# A nanobody against ferredoxin-3

The surface we are going to look at belongs to ferredoxin-3 from Desulfitobacteriaceae. It takes in a short helical stretch, some strands and the neighbouring loops, and it mixes hydrophobic side chains with charged ones. A script mutated a nanobody against this target, one residue at a time, and each mutant was compared with the best design up to that point, which I will call the reference. Every structure and binding effect here came from computation, and none was measured at the bench.

The target sequence, possibly one domain of the protein: MIDCRTFGGFSWTPLYVETIDKDKCFGCGRCVKLCVQKCLGLESFEDDEGTERHVAVIVSKDQCIGCQSCGSVCVRKAHTFKAKSA

The starting nanobody: QVQLVESGGGLVQAGGSLRLSCAASGSITHIVEMGWYRQAPGKQRELVAAIYSRGIIEYADSVKGRFTISRDNAKNTVYLQMNSLKPGDTAVYYCNLDLLRYYYIYEYWGQGTQVTVSS

Residues are numbered sequentially along each chain, with no antibody numbering scheme. The starting nanobody, our first reference, could not be placed on the target with confidence.

## The strand face and the edge of CDR3

We began in the binder's CDR1 with His30Ser, and predicted affinity rose. Where the histidine design had no reliable placement, the mutant had one, with Ser30 hydrogen-bonded to the target's Glu52 and His54. A small hydroxyl side chain probably fitted against these strand residues more easily than an imidazole ring did. This mutant became the reference.

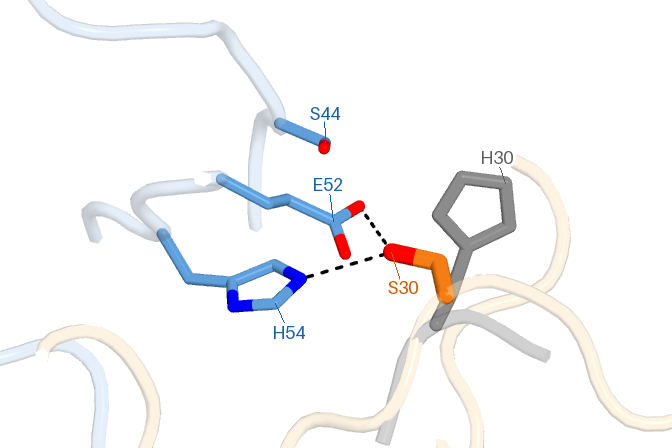
His30Ser, with the old side chain in gray, the new one in orange, and the target's Ser44, Glu52 and His54 in blue. Here and below, any dashes link polar atoms that lie close in one sampled model; a bond that most other predictions lack is treated as absent in the text.

Next came Ser53Ala in CDR2, which underperformed in silico. The binder's serine had made hydrogen bonds to the target's His54, including one to its backbone. Alanine lacks the hydroxyl, and the complex could no longer be modelled with confidence, which suggested that those bonds helped to hold the loop in place. The serine stayed.

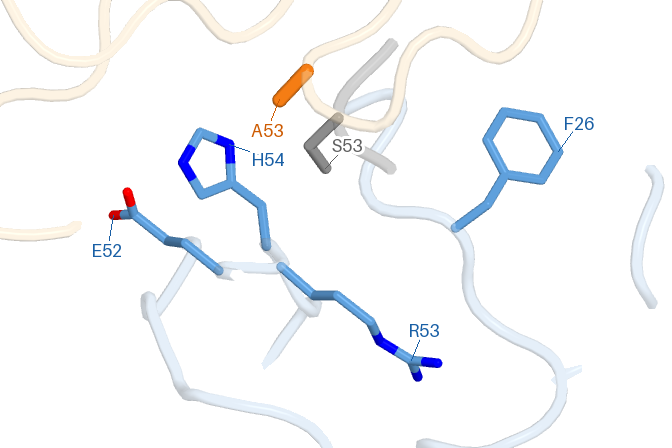
Ser53Ala beside the target's Phe26, Glu52, Arg53 and His54.

With Tyr104Arg, in CDR3, the modelled interaction got stronger. The tyrosine had only grazed the target's Lys38 and Leu40, whereas the arginine packed against Lys38. That also brought two positive charges close together, so the contacts did not fully explain the gain. Perhaps the packing of the long side chain outweighed the repulsion. Arg104 was carried forward.

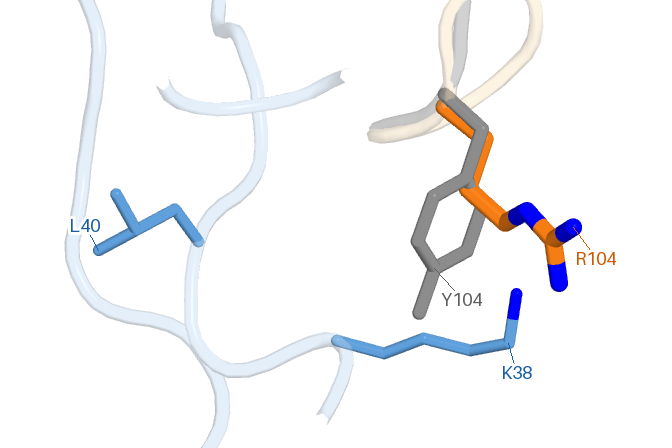
Tyr104Arg near the target's Lys38 and Leu40.

## CDR1 and CDR2 around the target's His54

Val32Asn, back in CDR1, left predicted affinity about where it was. The binder's valine had rested against the target's Leu42 and His54, and asparagine kept both contacts while adding a hydrogen bond to His54. Meanwhile the binder's Ser53 exchanged its own hydrogen bond to that histidine for simple packing, and its Leu100 lost touch with the target's Glu43. The gains and losses may have cancelled, and the reference kept valine.

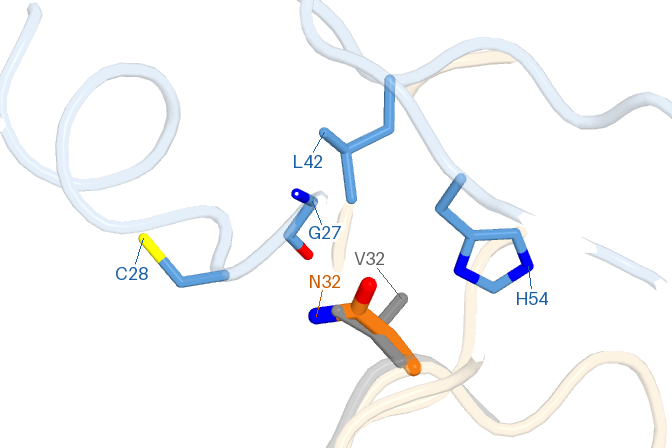
Val32Asn with the target's Gly27, Cys28, Leu42 and His54.

At the same position, Val32Arg was predicted to bind far worse. Valine's contacts with the target's Leu42 and His54 gave way to a model with no trustworthy binding geometry. Since asparagine had been tolerated, polarity alone was an unlikely cause. Arginine's length, its charge or both probably did not suit the space, and the mutation was discarded.

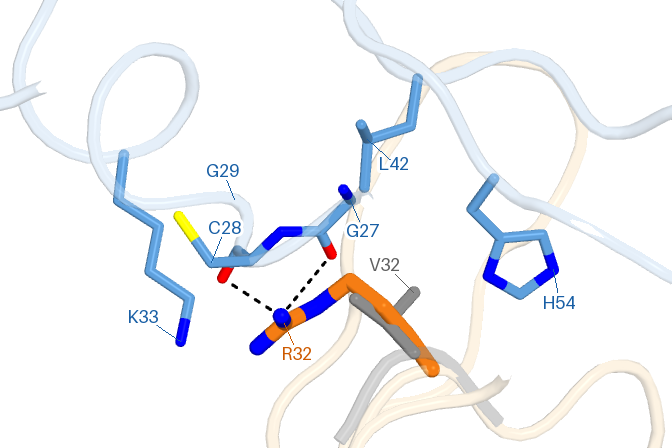
Val32Arg among the target's Gly27, Cys28, Gly29, Lys33, Leu42 and His54.

The mutant carrying Ser53Asp in CDR2 outperformed the reference in silico. At this stage the binder's serine had been making a hydrogen bond to the target's His54. Aspartate bonded to both the histidine and its backbone, and packed against it and the adjacent Arg53. A carboxylate offers two accepting oxygens on a short side chain, which plausibly suited these donors and the positive charge next door. Asp53 entered the reference.

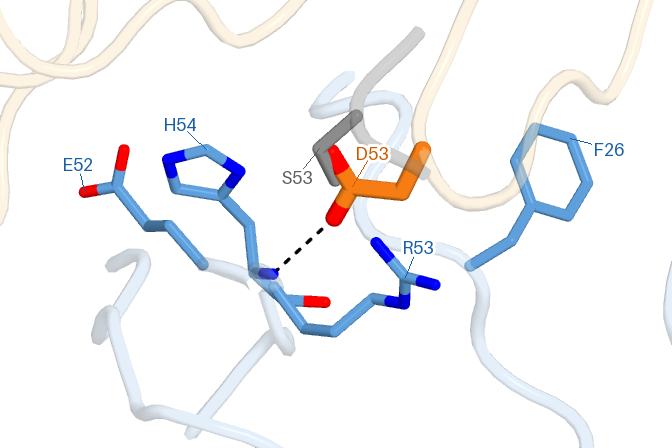
Ser53Asp facing the target's Phe26, Glu52, Arg53 and His54.

## The helix at Lys33 and the CDR2 contact patch

Glu107Lys reversed a charge in CDR3, and predicted affinity fell steeply. The binder's glutamate had packed against Lys33 in the target's helix and formed a salt bridge with it. The mutation left two lysines close together, and the binder's Leu100 also lost its contact with the target's Ser44. Trading attraction for repulsion was the likely cost, although Arg104 had shown that like charges were not penalized equally everywhere. Glutamate was retained.

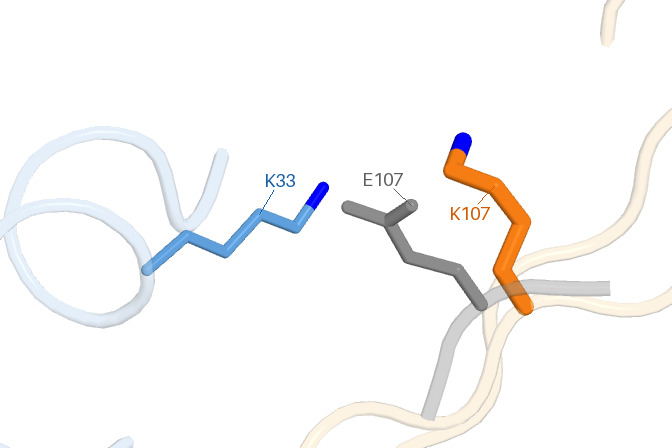
Glu107Lys opposite the target's Lys33.

Returning to CDR2, we saw the modelled interaction get much weaker with Asp53Phe. Aspartate had been packed against the target's Arg53 and His54 and hydrogen-bonded to the latter, while the phenylalanine mutant found no dependable pose. Like alanine, phenylalanine has no side-chain group to make those bonds, and its bulk may have added crowding. The reference was unchanged.

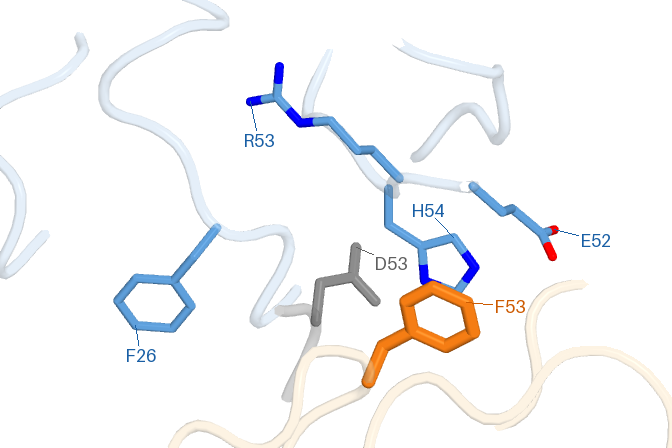
Asp53Phe next to the target's Phe26, Glu52, Arg53 and His54.

The CDR3 mutation Asp98Tyr was predicted to bind more weakly. The binder's Asp98 had supplied another salt bridge to the target's Lys33, and tyrosine could only pack against that lysine. The binder's Glu33 picked up a salt bridge to it, which may have softened the loss. However, three other binder contacts disappeared: Arg54's hydrogen bond to the target's Cys25 backbone, Leu100's packing on His54, and Glu107's packing on Lys33. Asp98 remained.

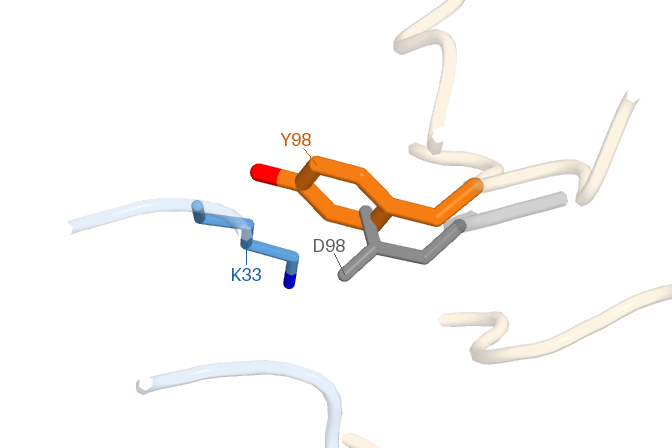
Asp98Tyr and the target's Lys33.

Then came Arg54Tyr in CDR2, which was predicted to bind more tightly. The binder's arginine had packed against the target's Phe26 and Arg53 and hydrogen-bonded to the backbone of Cys25, but it had also sat near the positive charges of Arg53 and Arg76. Tyrosine gave up the hydrogen bond and kept the packing. The likely benefit was a neutral ring that could lie against both a phenylalanine and an arginine without repulsion. This mutant took over as the reference.

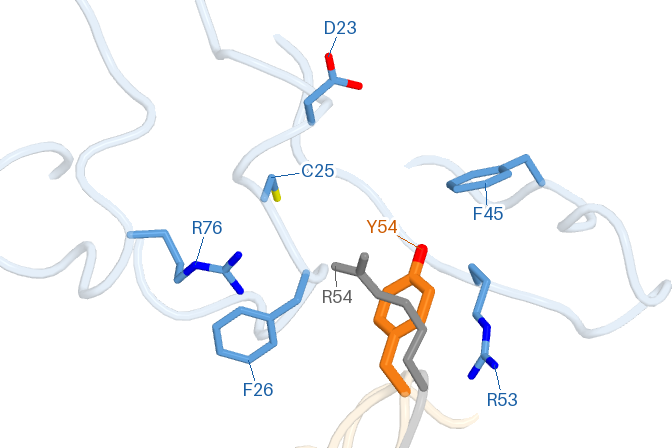
Arg54Tyr surrounded by the target's Asp23, Cys25, Phe26, Phe45, Arg53 and Arg76.

## The middle of CDR3

Arg104Gly underperformed by a wide margin in silico. In the reference, the binder's arginine showed only its like-charge proximity to the target's Lys38, so one might have expected its removal to help. Instead, the nanobody adopted a different pose, with Gly104 just brushing the target's Leu34. The arginine's contacts did not account for this, though glycine's flexibility may have let the loop change shape. We continued with arginine.

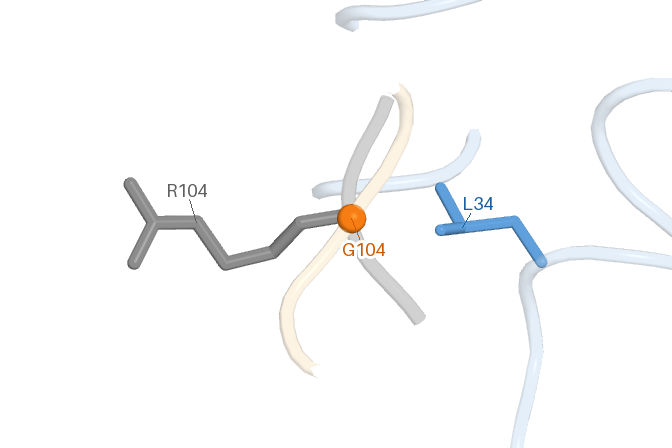
Arg104Gly near the target's Leu34, with the earlier binder superimposed on the new pose.

One residue along, Ile105Tyr sent predicted affinity sharply down. The binder's isoleucine had nestled among the target's Gly29, Val32, Lys33 and Leu42, where the helix meets a strand. With tyrosine, no convincing placement emerged. I would infer that this largely hydrophobic site fitted a branched aliphatic side chain and had too little room for a long, rigid ring. Isoleucine stayed.

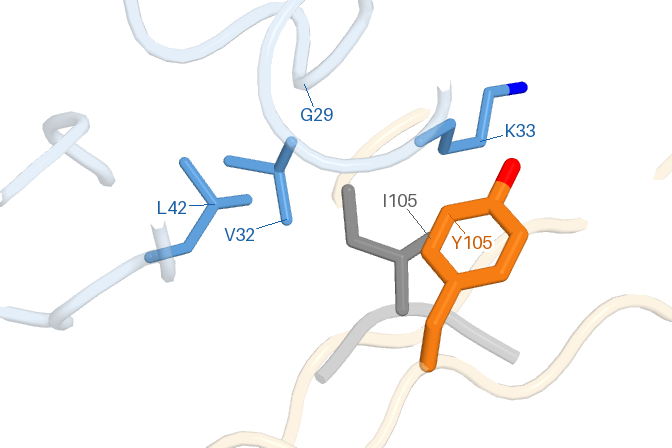
Ile105Tyr with the target's Gly29, Val32, Lys33 and Leu42, the mutant superimposed on the earlier design's pose.

## From CDR2 to the strand at Leu42

Asp53Ser restored the original CDR2 residue, and the modelled interaction became far weaker. Serine still hydrogen-bonded to the target's His54 and packed against it, but it lacked aspartate's bond to the backbone and its contact with the target's Arg53. The binder's Leu100 also came away from His54. This agreed with the earlier comparison of the two residues, now with Tyr54 alongside, and aspartate was kept.

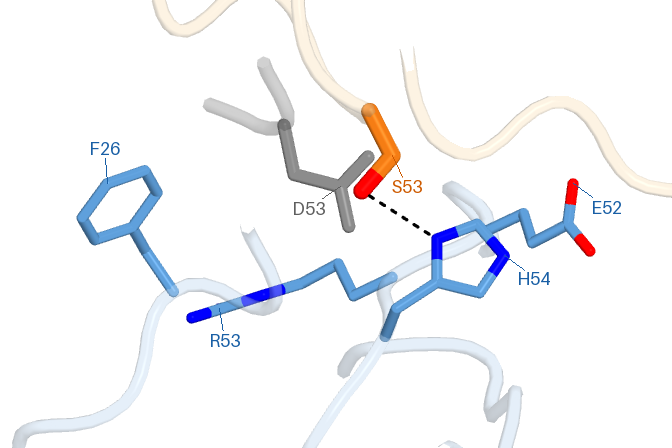
Asp53Ser alongside the target's Phe26, Glu52, Arg53 and His54.

The neighbouring mutation, Tyr52Phe, performed about as well as the reference in silico. The binder's tyrosine had packed against the target's Phe26 and Cys28, and had also hydrogen-bonded to Arg30 in the helix. Phenylalanine preserved the packing and dropped the bond, so the hydroxyl appeared to contribute little. With nothing gained, the reference kept tyrosine.

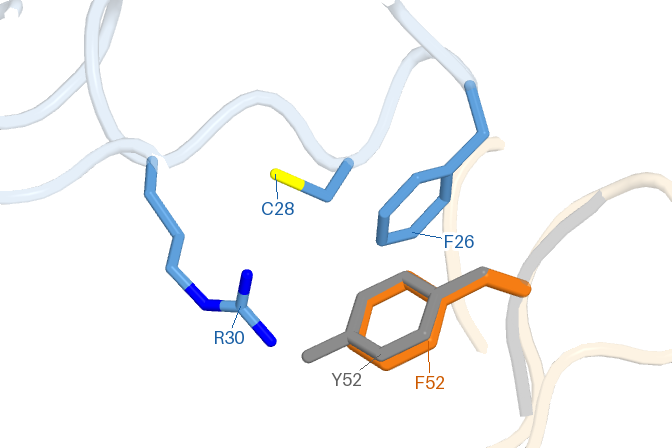
Tyr52Phe against the target's Phe26, Cys28 and Arg30.

In CDR3, Leu100Ser was predicted to bind much more weakly. The binder's leucine had lain across the target's Leu42, Glu43, Ser44 and His54, whereas serine made no lasting contact. The binder's Tyr103 also lost its hydrogen bond to the target's Glu43 and its packing on Val59. Leucine's hydrophobic bulk therefore seemed both to cover the strands and to steady the loop around it. The mutation was not adopted.

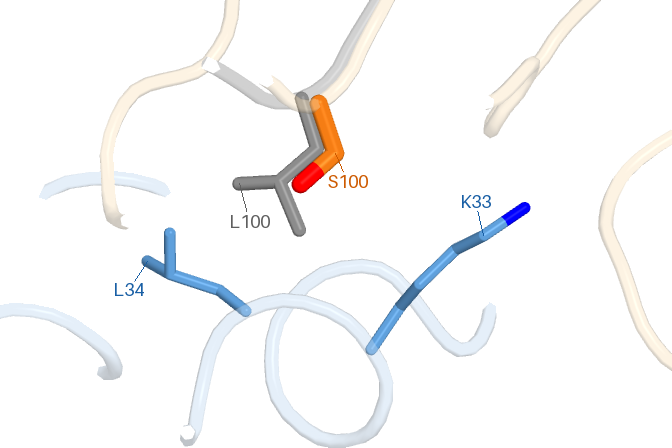
Leu100Ser with the target's Lys33 and Leu34, the earlier binder overlaid on the new pose.

## The patches around Phe26 and Cys28

Tyr52Ser, in CDR2, brought a large drop in predicted affinity. The binder's tyrosine had touched the target's Phe26, Cys28 and Arg30, but the serine mutant could not be positioned reliably. Compare this with phenylalanine, which had kept the ring without the hydroxyl at little cost. Serine offered a hydroxyl without the ring, so the pair pointed to aromatic packing as the main contribution. Tyr52 remained.

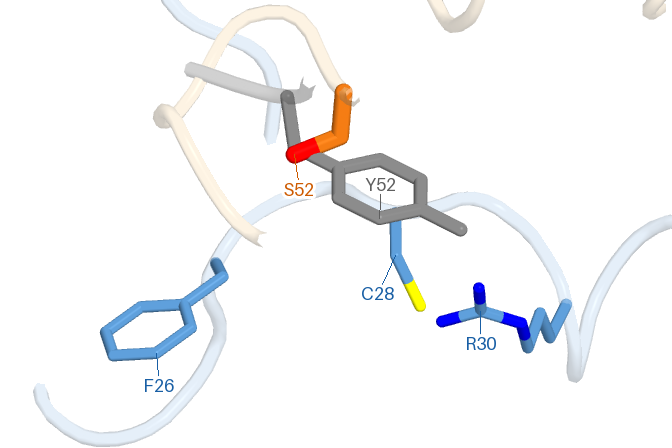
Tyr52Ser by the target's Phe26, Cys28 and Arg30.

With Tyr54Asp, the nanobody was predicted to bind far worse. The binder's tyrosine had packed against the target's Phe26 and Arg53. Aspartate stayed against Arg53 and formed a salt bridge with it, and the binder's Asp53 gained packing on the target's His54, but the Phe26 contact was gone. Complementary charge apparently could not replace the surface of a ring, and we kept tyrosine.

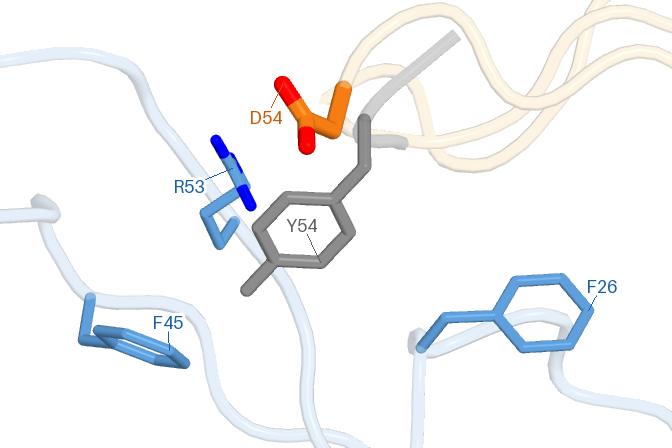
Tyr54Asp near the target's Phe26, Phe45 and Arg53.

Val32Ile, in CDR1, made no appreciable difference to the modelled interaction. Isoleucine held on to valine's contacts with the target's Leu42 and His54, and its extra carbon reached Cys28. Taken with asparagine and arginine, this suggested a site that accepted modest, uncharged side chains without rewarding the added contact. Valine stayed in the reference.

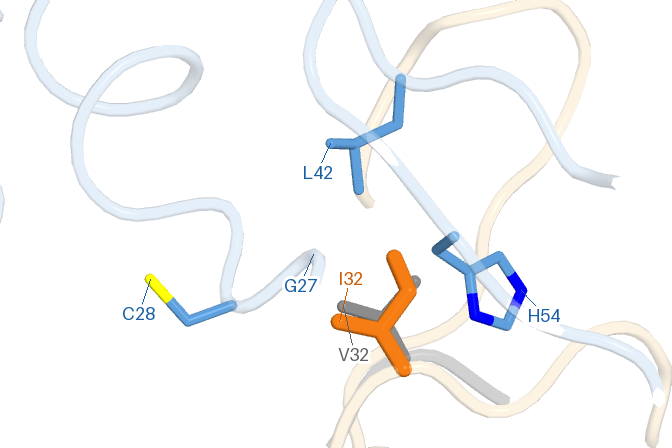
Val32Ile amid the target's Gly27, Cys28, Leu42 and His54.

The CDR2 mutant Tyr54Asn fell far short of the reference in silico. Like tyrosine, asparagine touched the target's Phe26 and Arg53, so its partners alone did not explain the result. The binder's Asp53 lost its packing on the target's Arg53, while gaining a backbone hydrogen bond to it and packing on His54. The binder's Leu100 lost its contact with Glu43. Both short replacements at position 54 had done worse than tyrosine, probably because they covered less surface, and this one was also set aside.

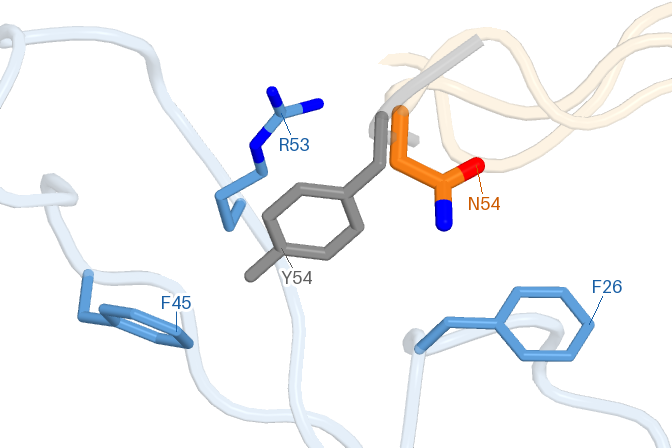
Tyr54Asn beside the target's Phe26, Phe45 and Arg53.

## The interface as a whole

The best design overall was the reference established by Arg54Tyr, which also carried His30Ser, Ser53Asp and Tyr104Arg. It was predicted to bind far better than the starting nanobody, and its interface was modelled with confidence.

Its sequence: QVQLVESGGGLVQAGGSLRLSCAASGSITSIVEMGWYRQAPGKQRELVAAIYDYGIIEYADSVKGRFTISRDNAKNTVYLQMNSLKPGDTAVYYCNLDLLRYYRIYEYWGQGTQVTVSS

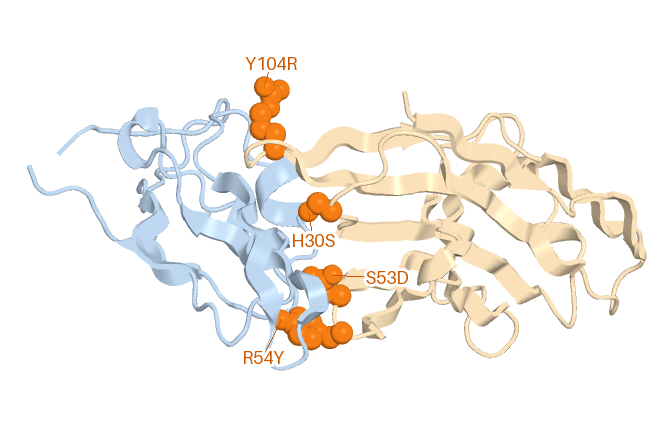
The whole final complex, with the target in pale blue, the binder in pale orange, and side chains that differ from the start as orange spheres.

So what did this target want? Around its Phe26, the predictions favored aromatic rings on the binder: tyrosine or phenylalanine at 52, and tyrosine at 54. Around the target's His54, they favored small hydrogen-bonding residues, serine at binder position 30 and aspartate at 53, with valine, isoleucine or asparagine about equally acceptable at 32.

In CDR3, they favored the aliphatic Leu100 and Ile105 on either side of the target's Leu42, and the acidic Asp98 and Glu107 opposite its Lys33. Arginine did best of the residues tried at 104, for reasons that remained unclear. The binder's Tyr103 bonded to the target's Leu42 backbone and Glu43, its Ile56 packed on Phe26, and its Glu58 paired with Arg30, but these three were never mutated, so their importance went untested.

The predictions argued against short polar residues at binder positions 52, 54 and 100, nonpolar ones at 53, and glycine at 104. They also disfavored arginine at 32, tyrosine at 105, and giving up either acidic partner of the target's Lys33, above all for a positive charge at 107.